# Mutating a nanobody against an archaeal ArsR family regulator

The target is an ArsR family transcriptional regulator from a Candidatus Woesearchaeota archaeon.

Target sequence: MSKISEEKITKIKEEILSVLYEKSPKALFTKNIADLVIRDITFTQKLLLELEKKNLVSQVSKNSKGQDYLARKRWKLNPKVYSTYQKLV

Starting nanobody, numbered sequentially along the chain: QVQLVESGGGLVQAGGSLRLSCAASGRTFEIALTGWFRQAPGKEREFVAAIISLGGKTYYADSVKGRFTISRDNAKNTVYLQMNSLKPEDTAVYYCAAIRPGSGTSLPASSFDYWGQGTQVTVSS

A model of the two together, with the target as the first chain:
């Protein structure tokens, strides 16, 4: 599947988290994240799923009316993750 | 999964300077904040300084404000502690530590998930 080293994958994951932090609280579609980190959509989705498994990001599947919209996934940082970056008390 | 390695400790005269380095490796996306603690013989480990990996906000203990500067080189996954105007009271083992995203938002040592081995700083009078 991917021939990218673990070190480079780690840096791309950092970029994804950085992009989601900068755009918070707005959830981003997978395509938007892929464009911002300059990677293909399939690879970006794989990494987002890995970050979700580690509880760093969450999928947002509801439309503006609160209905599930599973055709395209949107992503945001988990609230506890966001607050960790925002400040220490 | 994350390893932290300190370097740059040593012996220095009072009034002198040292720069400590903390190199991170492994899953560095699991580092939200990197900080420094120090422990003098017979004393409790105390917070020195911290830097948040996104946005670069910094925090300092009152005892080091104005003398120490923490910074991060994102490309090298390395955090630095520049220590100026060193005093004999700064003599301690300095530890690098890191908080995972989603962990606590406070600075007690119990909130830190990863720890380095420590580097000795000795300030002679």
């Amino acid at each position: 599947m991917s021939k990218i080293s673990e070190e480079k994958i780690t840096k791309i994951k950092e970029e994804i988290l950085s992009v989601l932090y900068e755009k918070s609280p707005k959830a981003l579609f997978t395509k938007n994240i892929a464009d911002l980190v300059i990677r293909d959509i399939t690879f970006t989705q794989k990494l987002l799923l890995e970050l979700e498994k580690k509880n760093l990001v969450s999928q947002v599947s509801k439309n503006s009316k609160g209905q599930d919209y599973l055709a395209r996934k949107r992503w945001k940082l988990n609230p506890k993750v966001y607050s960790t970056y925002q400040k220490l008390v | 999964q994350v390893q932290l390695v300190e370097s740059g400790g040593g012996l220095v005269q009072a009034g002198g300077s040292l720069r400590l380095s903390c190199a991170a490796s492994g899953r560095t996306f699991e580092i939200a904040l990197t900080g420094w603690f120090r422990q003098a013989p017979g004393k409790e480990r105390e917070f020195v300084a911290a830097i948040i990996s996104l946005g670069g906000k910094t925090y300092y203990a009152d005892s080091v404000k104005g003398r120490f500067t923490i910074s991060r080189d994102n490309a090298k996954n390395t955090v630095y502690l520049q220590m100026n105007s060193l005093k004999p009271e700064d003599t301690a083992v300095y530890y690098c530590a890191a908080i995972r995203p989603g962990s606590g938002t406070s600075l007690p040592a119990s909130s830190f998930d990863y720890w380095g081995q420590g580097t000795q700083v000795t300030v002679s009078s």

All structures and outcomes here come from a predictive model rather than measurement, so real binding may differ.

## 1. I52R

With I52R in CDR2, predicted affinity is about the same. The binder's Ile52 rests against the target's Tyr85, whereas arginine hydrogen bonds to the Tyr85 backbone and leans on Leu88. The binder's Leu107 also reaches the target's Val89. Gains and losses appear to cancel, and the starting design remains the parent.

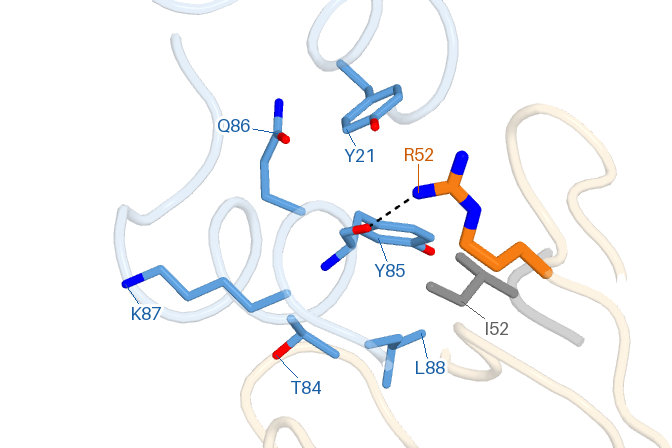
I52R near target Tyr85 and Leu88, with the old side chain gray, the new one orange and target residues blue. These views use one predicted model apiece and draw its polar contacts as dashes; the description keeps to bonds found in a majority of the models.

## 2. G104Q

G104Q in CDR3 raises predicted affinity sharply. The glycine only grazes the target's Thr84, and the glutamine has no lasting contact of its own. The gains lie elsewhere: binder residues Phe47, Tyr59 and Thr105 now meet target residues Leu88, Lys87 and Thr84, respectively. Replacing a flexible glycine may settle the loop in a shape that helps other residues engage. This variant becomes the parent.

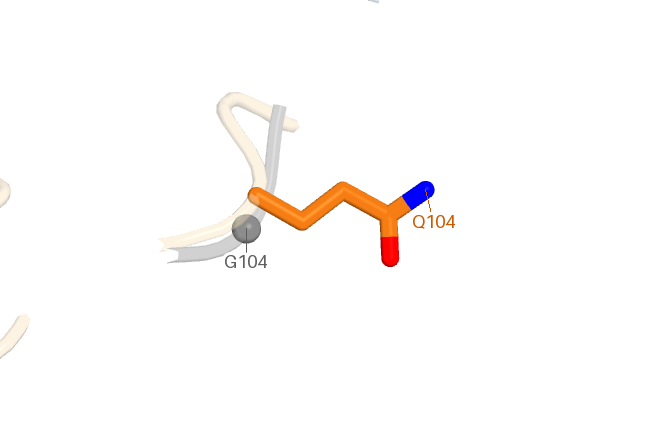
G104Q, with no target residue near enough to be drawn.

## 3. L107F

After L107F in CDR3, computed binding goes down steeply. The parent's Leu107 lies against the target's Leu88 and shares a backbone hydrogen bond with Val89, but the variant cannot be placed reliably. Phenylalanine is also hydrophobic, so its shape may fit poorly among this parent's surrounding residues. The leucine stays.

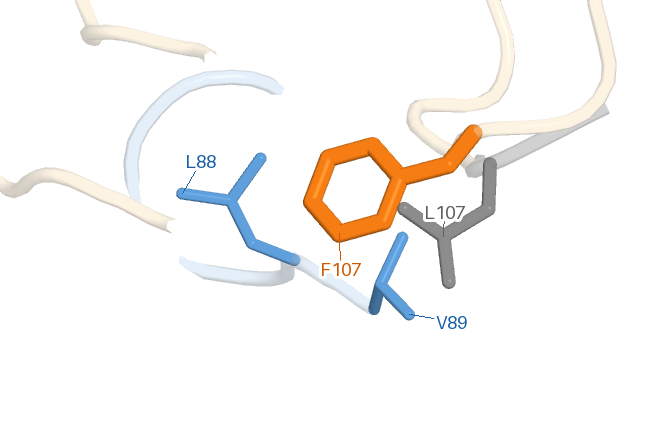
L107F beside target Leu88 and Val89.

## 4. R27Y/F29M

The CDR1 pair R27Y/F29M is strongly disfavored by the calculation. Tyr27 keeps the arginine's contact with the target's Lys54 without the like charge. Met29 occupies much of the phenylalanine's site, adding target Leu17 but giving up Leu51 and Lys54. Despite some new contacts elsewhere, the binder loses Thr28's hydrogen bond to target Glu14 and Glu30's salt bridge to target Lys54. Those losses may explain the drop, though neither mutation can be singled out. Both are discarded.

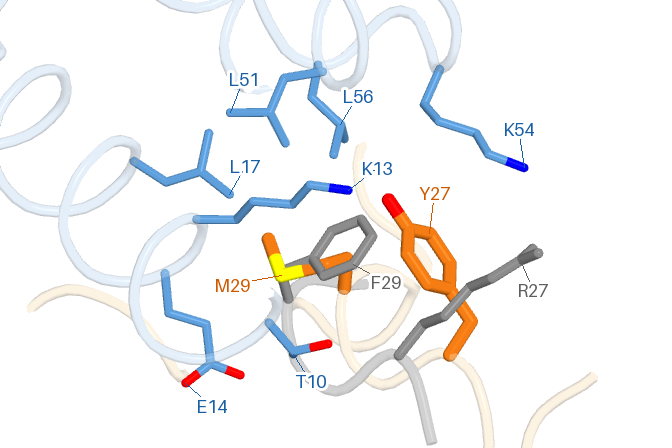
R27Y/F29M among target Thr10, Lys13, Glu14, Leu17, Leu51, Lys54 and Leu56.

## 5. I52L/L54R

Predicted affinity is far lower with I52L/L54R in CDR2. In the parent, Ile52 touches the target's Tyr85 and Lys87, while Leu54 nestles among the target's Ser18, Tyr21 and Tyr85. The variant's binding mode is uncertain. A charge in that largely aromatic patch could be costly, but the mutations are not tested separately, and neither is kept.

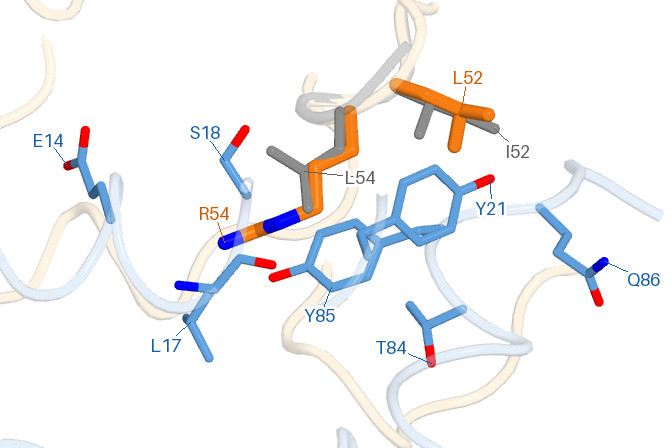
I52L/L54R laid onto the parent's pose, near target Ser18, Tyr21 and Tyr85.

## 6. I52L/G102M

When I52L is paired with G102M in CDR3, the modelled interface deteriorates badly. Leu52 keeps the contact with target Tyr85 and trades Lys87 for Leu88. Met102 reaches the target's Asn55, Lys80 and Val81, but lacks the glycine's backbone hydrogen bond to Thr84. The binder's Ala32, Phe47 and Tyr59 also lose contacts, which suggests that the new packing comes at the expense of the wider fit. The parent stands.

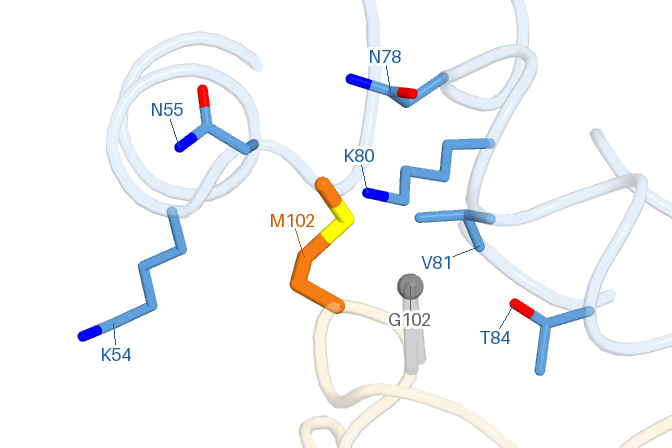
G102M near target Asn55, Lys80, Val81 and Thr84.

## 7. A32P

A32P in CDR1 makes predicted affinity fall a long way. The small alanine sits against the target's Thr84 and Tyr85, and with proline the model finds no dependable arrangement. Proline adds bulk and constrains the backbone, either of which might disturb a snug site. Alanine is retained.

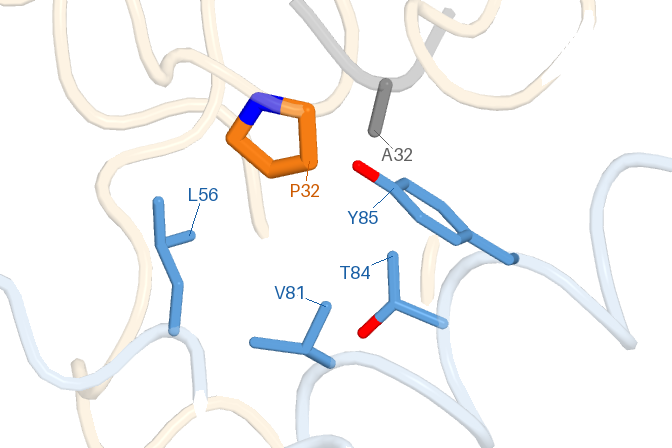
A32P next to target Val81, Thr84 and Tyr85.

## 8. Y59F

For Y59F in CDR2, computed binding drops heavily. The tyrosine contacts the target's Lys87 and Leu88 and hydrogen bonds to the Leu88 backbone. Phenylalanine, lacking the hydroxyl, lies against Leu88 and Val89 without that bond. The binder's Phe47 also loses target Leu88, and its Ile52 loses Lys87. The hydroxyl probably helps hold the target's C-terminal tail in place, and Tyr59 stays.

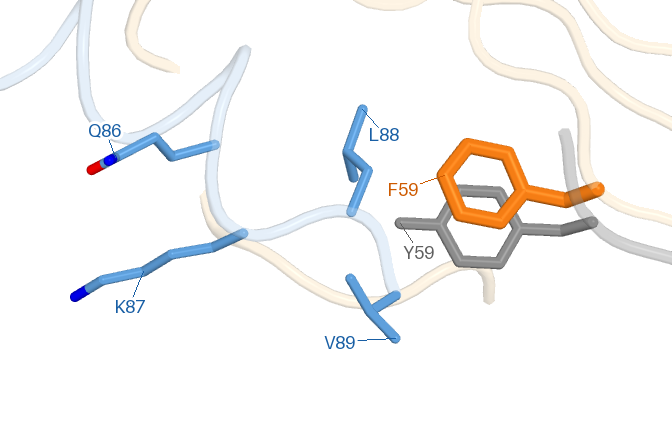
Y59F alongside target Lys87, Leu88 and Val89.

## 9. K57Y

The calculation strongly disfavors K57Y in CDR2. The lysine only brushes the target's Gln86, yet the tyrosine variant has no trustworthy placement. So slight a contact does not explain the result, and the mutation is dropped.

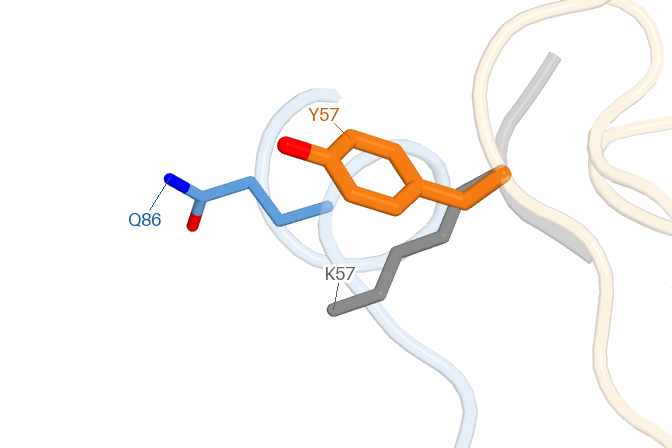
K57Y laid onto the parent's pose, near target Gln86.

## 10. L107Q

With L107Q in CDR3, predicted affinity is much lower. The parent's leucine covers the target's Leu88, with its backbone bonded to Val89, while the variant's docking is unresolved. A polar amide is likely a poor partner for these hydrophobic residues. The parent is unchanged.

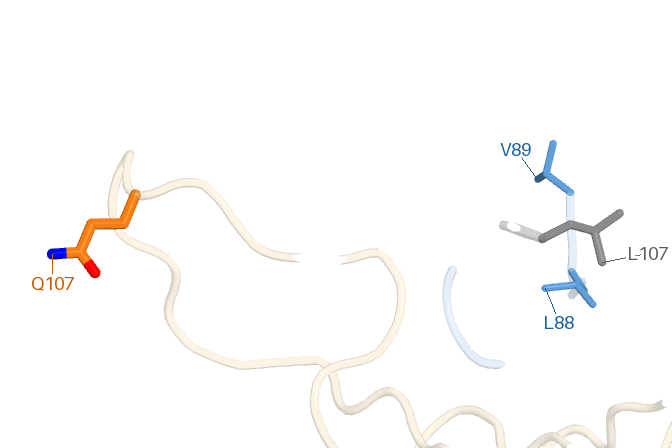
L107Q laid onto the parent's pose, beside target Leu88 and Val89.

## 11. R27N/L54Y

Combining R27N in CDR1 with L54Y in CDR2 sends computed binding far down. Asn27 gives up the arginine's contact with target Lys54. The binder's Tyr54 leaves the leucine's site at target Ser18, Tyr21 and Tyr85, instead meeting Leu17, Lys54 and Leu56 and hydrogen bonding to that lysine. This relocation suggests that the binder has shifted to a poorer fit, though either mutation could be responsible. Neither carries forward.

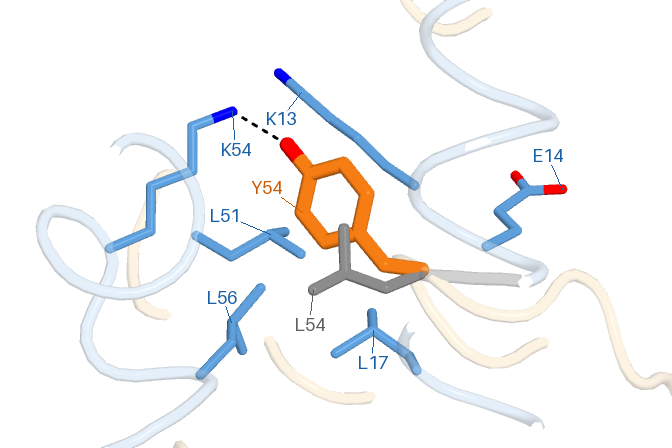
L54Y near target Leu17, Lys54 and Leu56, with the old binder laid onto the new pose.

## 12. T105P

T105P in CDR3 is favored by the calculation. Proline keeps the threonine's contacts with the target's Thr84 and Leu88, along with the backbone hydrogen bond to Val89, but gives up a hydrogen bond to the Lys87 backbone. The contacts alone do not explain the gain. The ring may stiffen the loop in its bound shape, lowering the cost of ordering it. This design is the new parent.

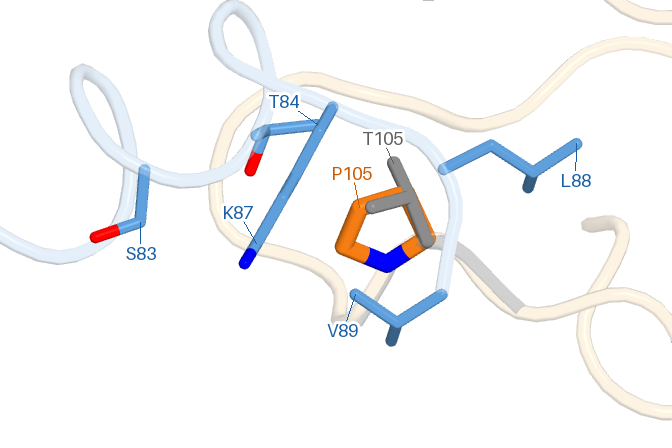
T105P against target Thr84, Lys87, Leu88 and Val89.

## 13. I99S

Predicted affinity falls steeply with I99S in CDR3. Isoleucine hardly reaches the target's Thr84, and serine makes no persistent contact. Although the binder's Ile52 gains target Leu88, its Phe29, Ala32 and Phe47 lose Glu14, Thr84 and Leu88, respectively. Such scattered effects suggest that Ile99 supports the binding loops from within, and it is kept.

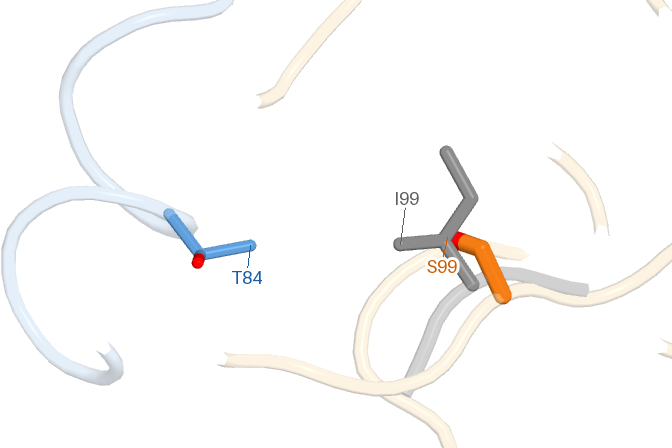
I99S near target Thr84.

## 14. A32K

A32K in CDR1 leaves computed binding far below the parent's. Where alanine fits against the target's Thr84 and Tyr85, lysine yields no convincing complex. As with proline, the site probably lacks room, and burying a charge would add to the cost. Ala32 remains.

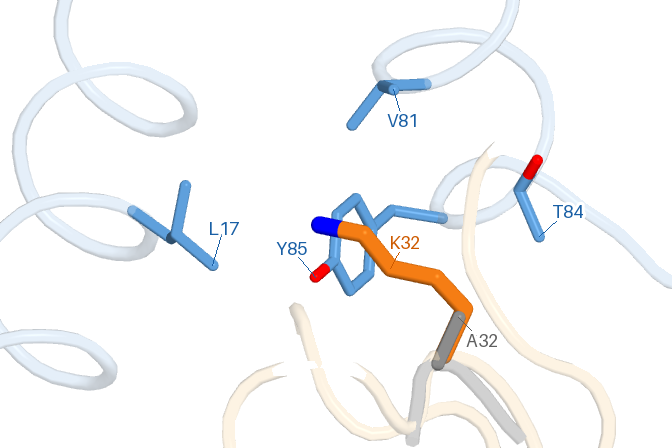
A32K laid onto the parent's pose, near target Leu17, Val81, Thr84 and Tyr85.

## 15. Y59W/L107I

Under Y59W/L107I, spanning CDR2 and CDR3, the modelled interface deteriorates severely. The parent's Tyr59 and Leu107 both touch the target's Leu88, and the variant cannot be positioned with confidence. Tryptophan removes the hydroxyl that round 8 suggests is important, while isoleucine moves a branch closer to the backbone. Either could upset the fit, and both are set aside.

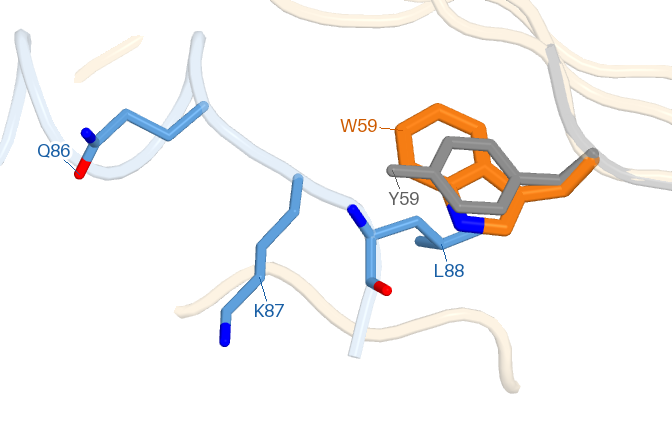
Y59W laid onto the parent's pose, near target Gln86, Lys87 and Leu88.

## 16. I52F/L107F

With I52F in CDR2 and L107F in CDR3, predicted affinity rises. Phe52 extends the isoleucine's contacts with target Tyr85 and Lys87 to Thr84 and Leu88, and Phe107 covers Val89 as well as Leu88. The binder's Gln104 now hydrogen bonds to the target's Lys87 backbone and touches Val89, although Ala32 loses target Thr84 and Tyr59 loses Lys87.

The broad rings seem to enclose the target's tail more fully. L107F fares poorly in round 3, so its effect apparently depends on context, perhaps on Phe52, Pro105 or both. The pair enters the parent together, with credit assigned to neither alone.

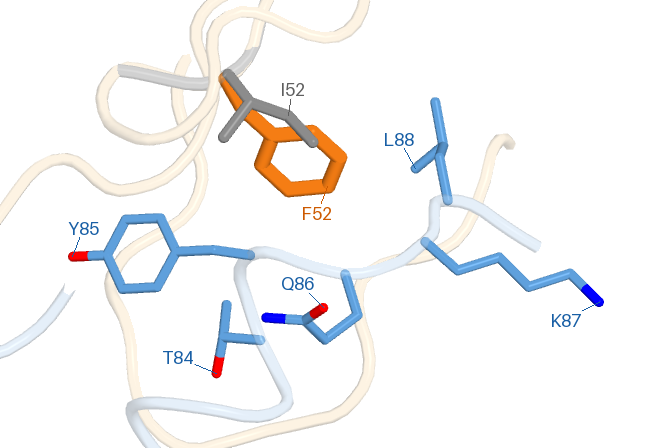
I52F against target Thr84, Tyr85, Lys87 and Leu88.

## 17. F52Y

F52Y in CDR2 lowers predicted affinity greatly. Tyrosine hydrogen bonds to the target backbone at Thr84, Lys87 and Leu88, but loses the phenylalanine's packing with Lys87 and Leu88. The binder's Pro101 also comes away from target Tyr85. Accommodating the hydroxyl may cost more in close packing than the new bonds return. Phe52 stays.

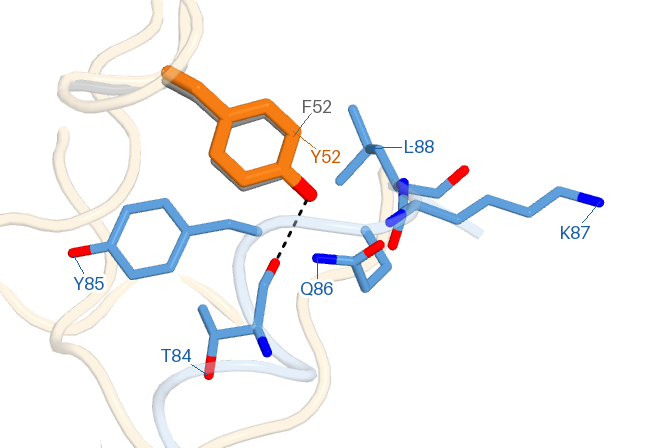
F52Y among target Thr84, Tyr85, Lys87 and Leu88.

## 18. Q104L

Computed binding goes down markedly with Q104L in CDR3. In this parent, glutamine hydrogen bonds to the target's Lys87 backbone and rests on Val89, whereas leucine merely skims Thr84. Leucine is similar in size but has no amide, so polarity now seems to matter here alongside any effect on loop shape. Glutamine is retained.

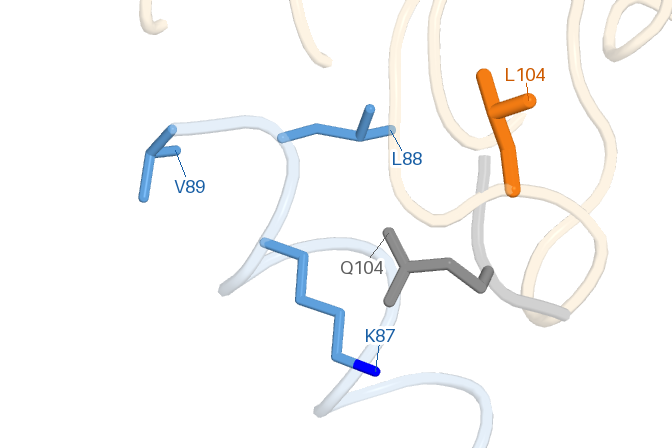
Q104L near target Lys87, Leu88 and Val89.

## 19. R27Y/A32Y

The CDR1 combination R27Y/A32Y is heavily disfavored by the calculation. The parent's Arg27 lies near the target's like-charged Lys54 and its Ala32 touches Tyr85, but the variant has no reliable binding geometry. Crowding at position 32 would agree with the proline and lysine results, although R27Y may also contribute. The parent is kept.

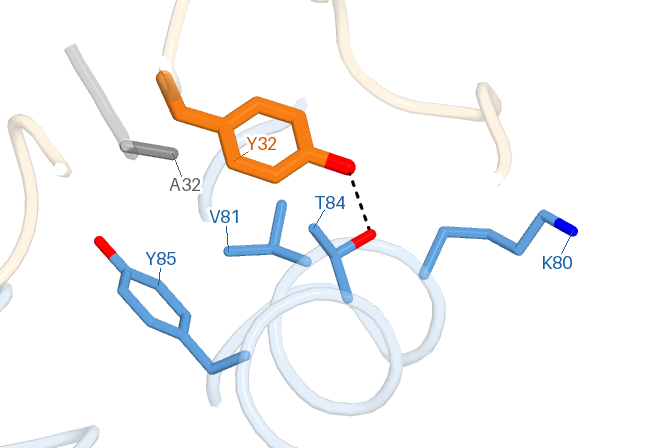
A32Y near target Lys80, Val81, Thr84 and Tyr85.

## The final design

The best design comes from round 16 and carries I52F/G104Q/T105P/L107F. Its predicted affinity is far higher than that of the starting nanobody, and its interface is modelled with confidence.

Final sequence: QVQLVESGGGLVQAGGSLRLSCAASGRTFEIALTGWFRQAPGKEREFVAAIFSLGGKTYYADSVKGRFTISRDNAKNTVYLQMNSLKPEDTAVYYCAAIRPGSQPSFPASSFDYWGQGTQVTVSS

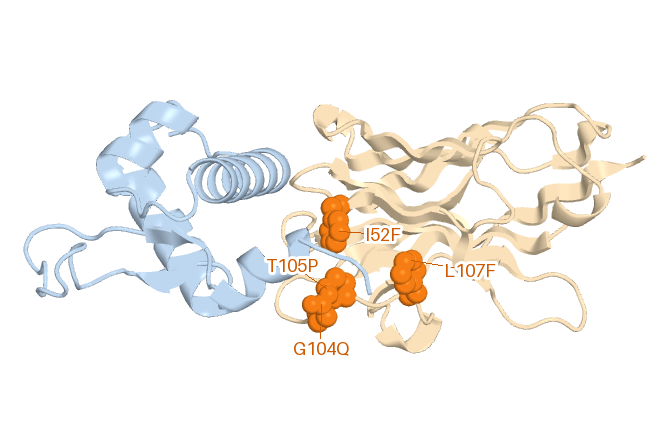
The whole final complex, with the target pale blue, the binder pale orange and side chains that differ from the start as orange spheres.

## What this target wants from a binder

The predictions favor a close, largely hydrophobic wrap around the target's C-terminal stretch from Thr84 to Val89. Target Leu88 is central, surrounded by the binder's Leu33, Phe47, Phe52, Tyr59, Pro105 and Phe107, with the phenylalanines at 52 and 107 favored as a pair. The target's backbone calls for well-placed polar partners: the Tyr59 hydroxyl for Leu88, Gln104 for Lys87, and the CDR3 backbone at Gly102, Ser103 and Pro105 for Thr84 and Val89. Glutamine at 104 and proline at 105 may also shape the loop, with Ile99 supporting it.

Along the target's helices, the favored designs keep a small Ala32 against Tyr85, Pro101 near Leu56, Val81 and Tyr85, and a nonpolar Leu54 by Ser18 and Tyr21. The binder's Phe29 fills the site around target Leu51 and Leu56, flanked by Thr28 bonding to target Glu14 and Glu30 pairing with target Lys54. The evidence for binder positions 29, 54 and 102 is less direct, since they change only in double mutants.

The calculations argue against enlarging binder position 32, removing the hydroxyl at 59 or adding one to Phe52, and against serine at 99, leucine at 104, glutamine at 107 or tyrosine at 57. Replacing Arg27 never helps in the pairs tried, despite its like-charged neighbor on the target. Overall, the predictions favor new contacts that leave the surrounding fit largely intact.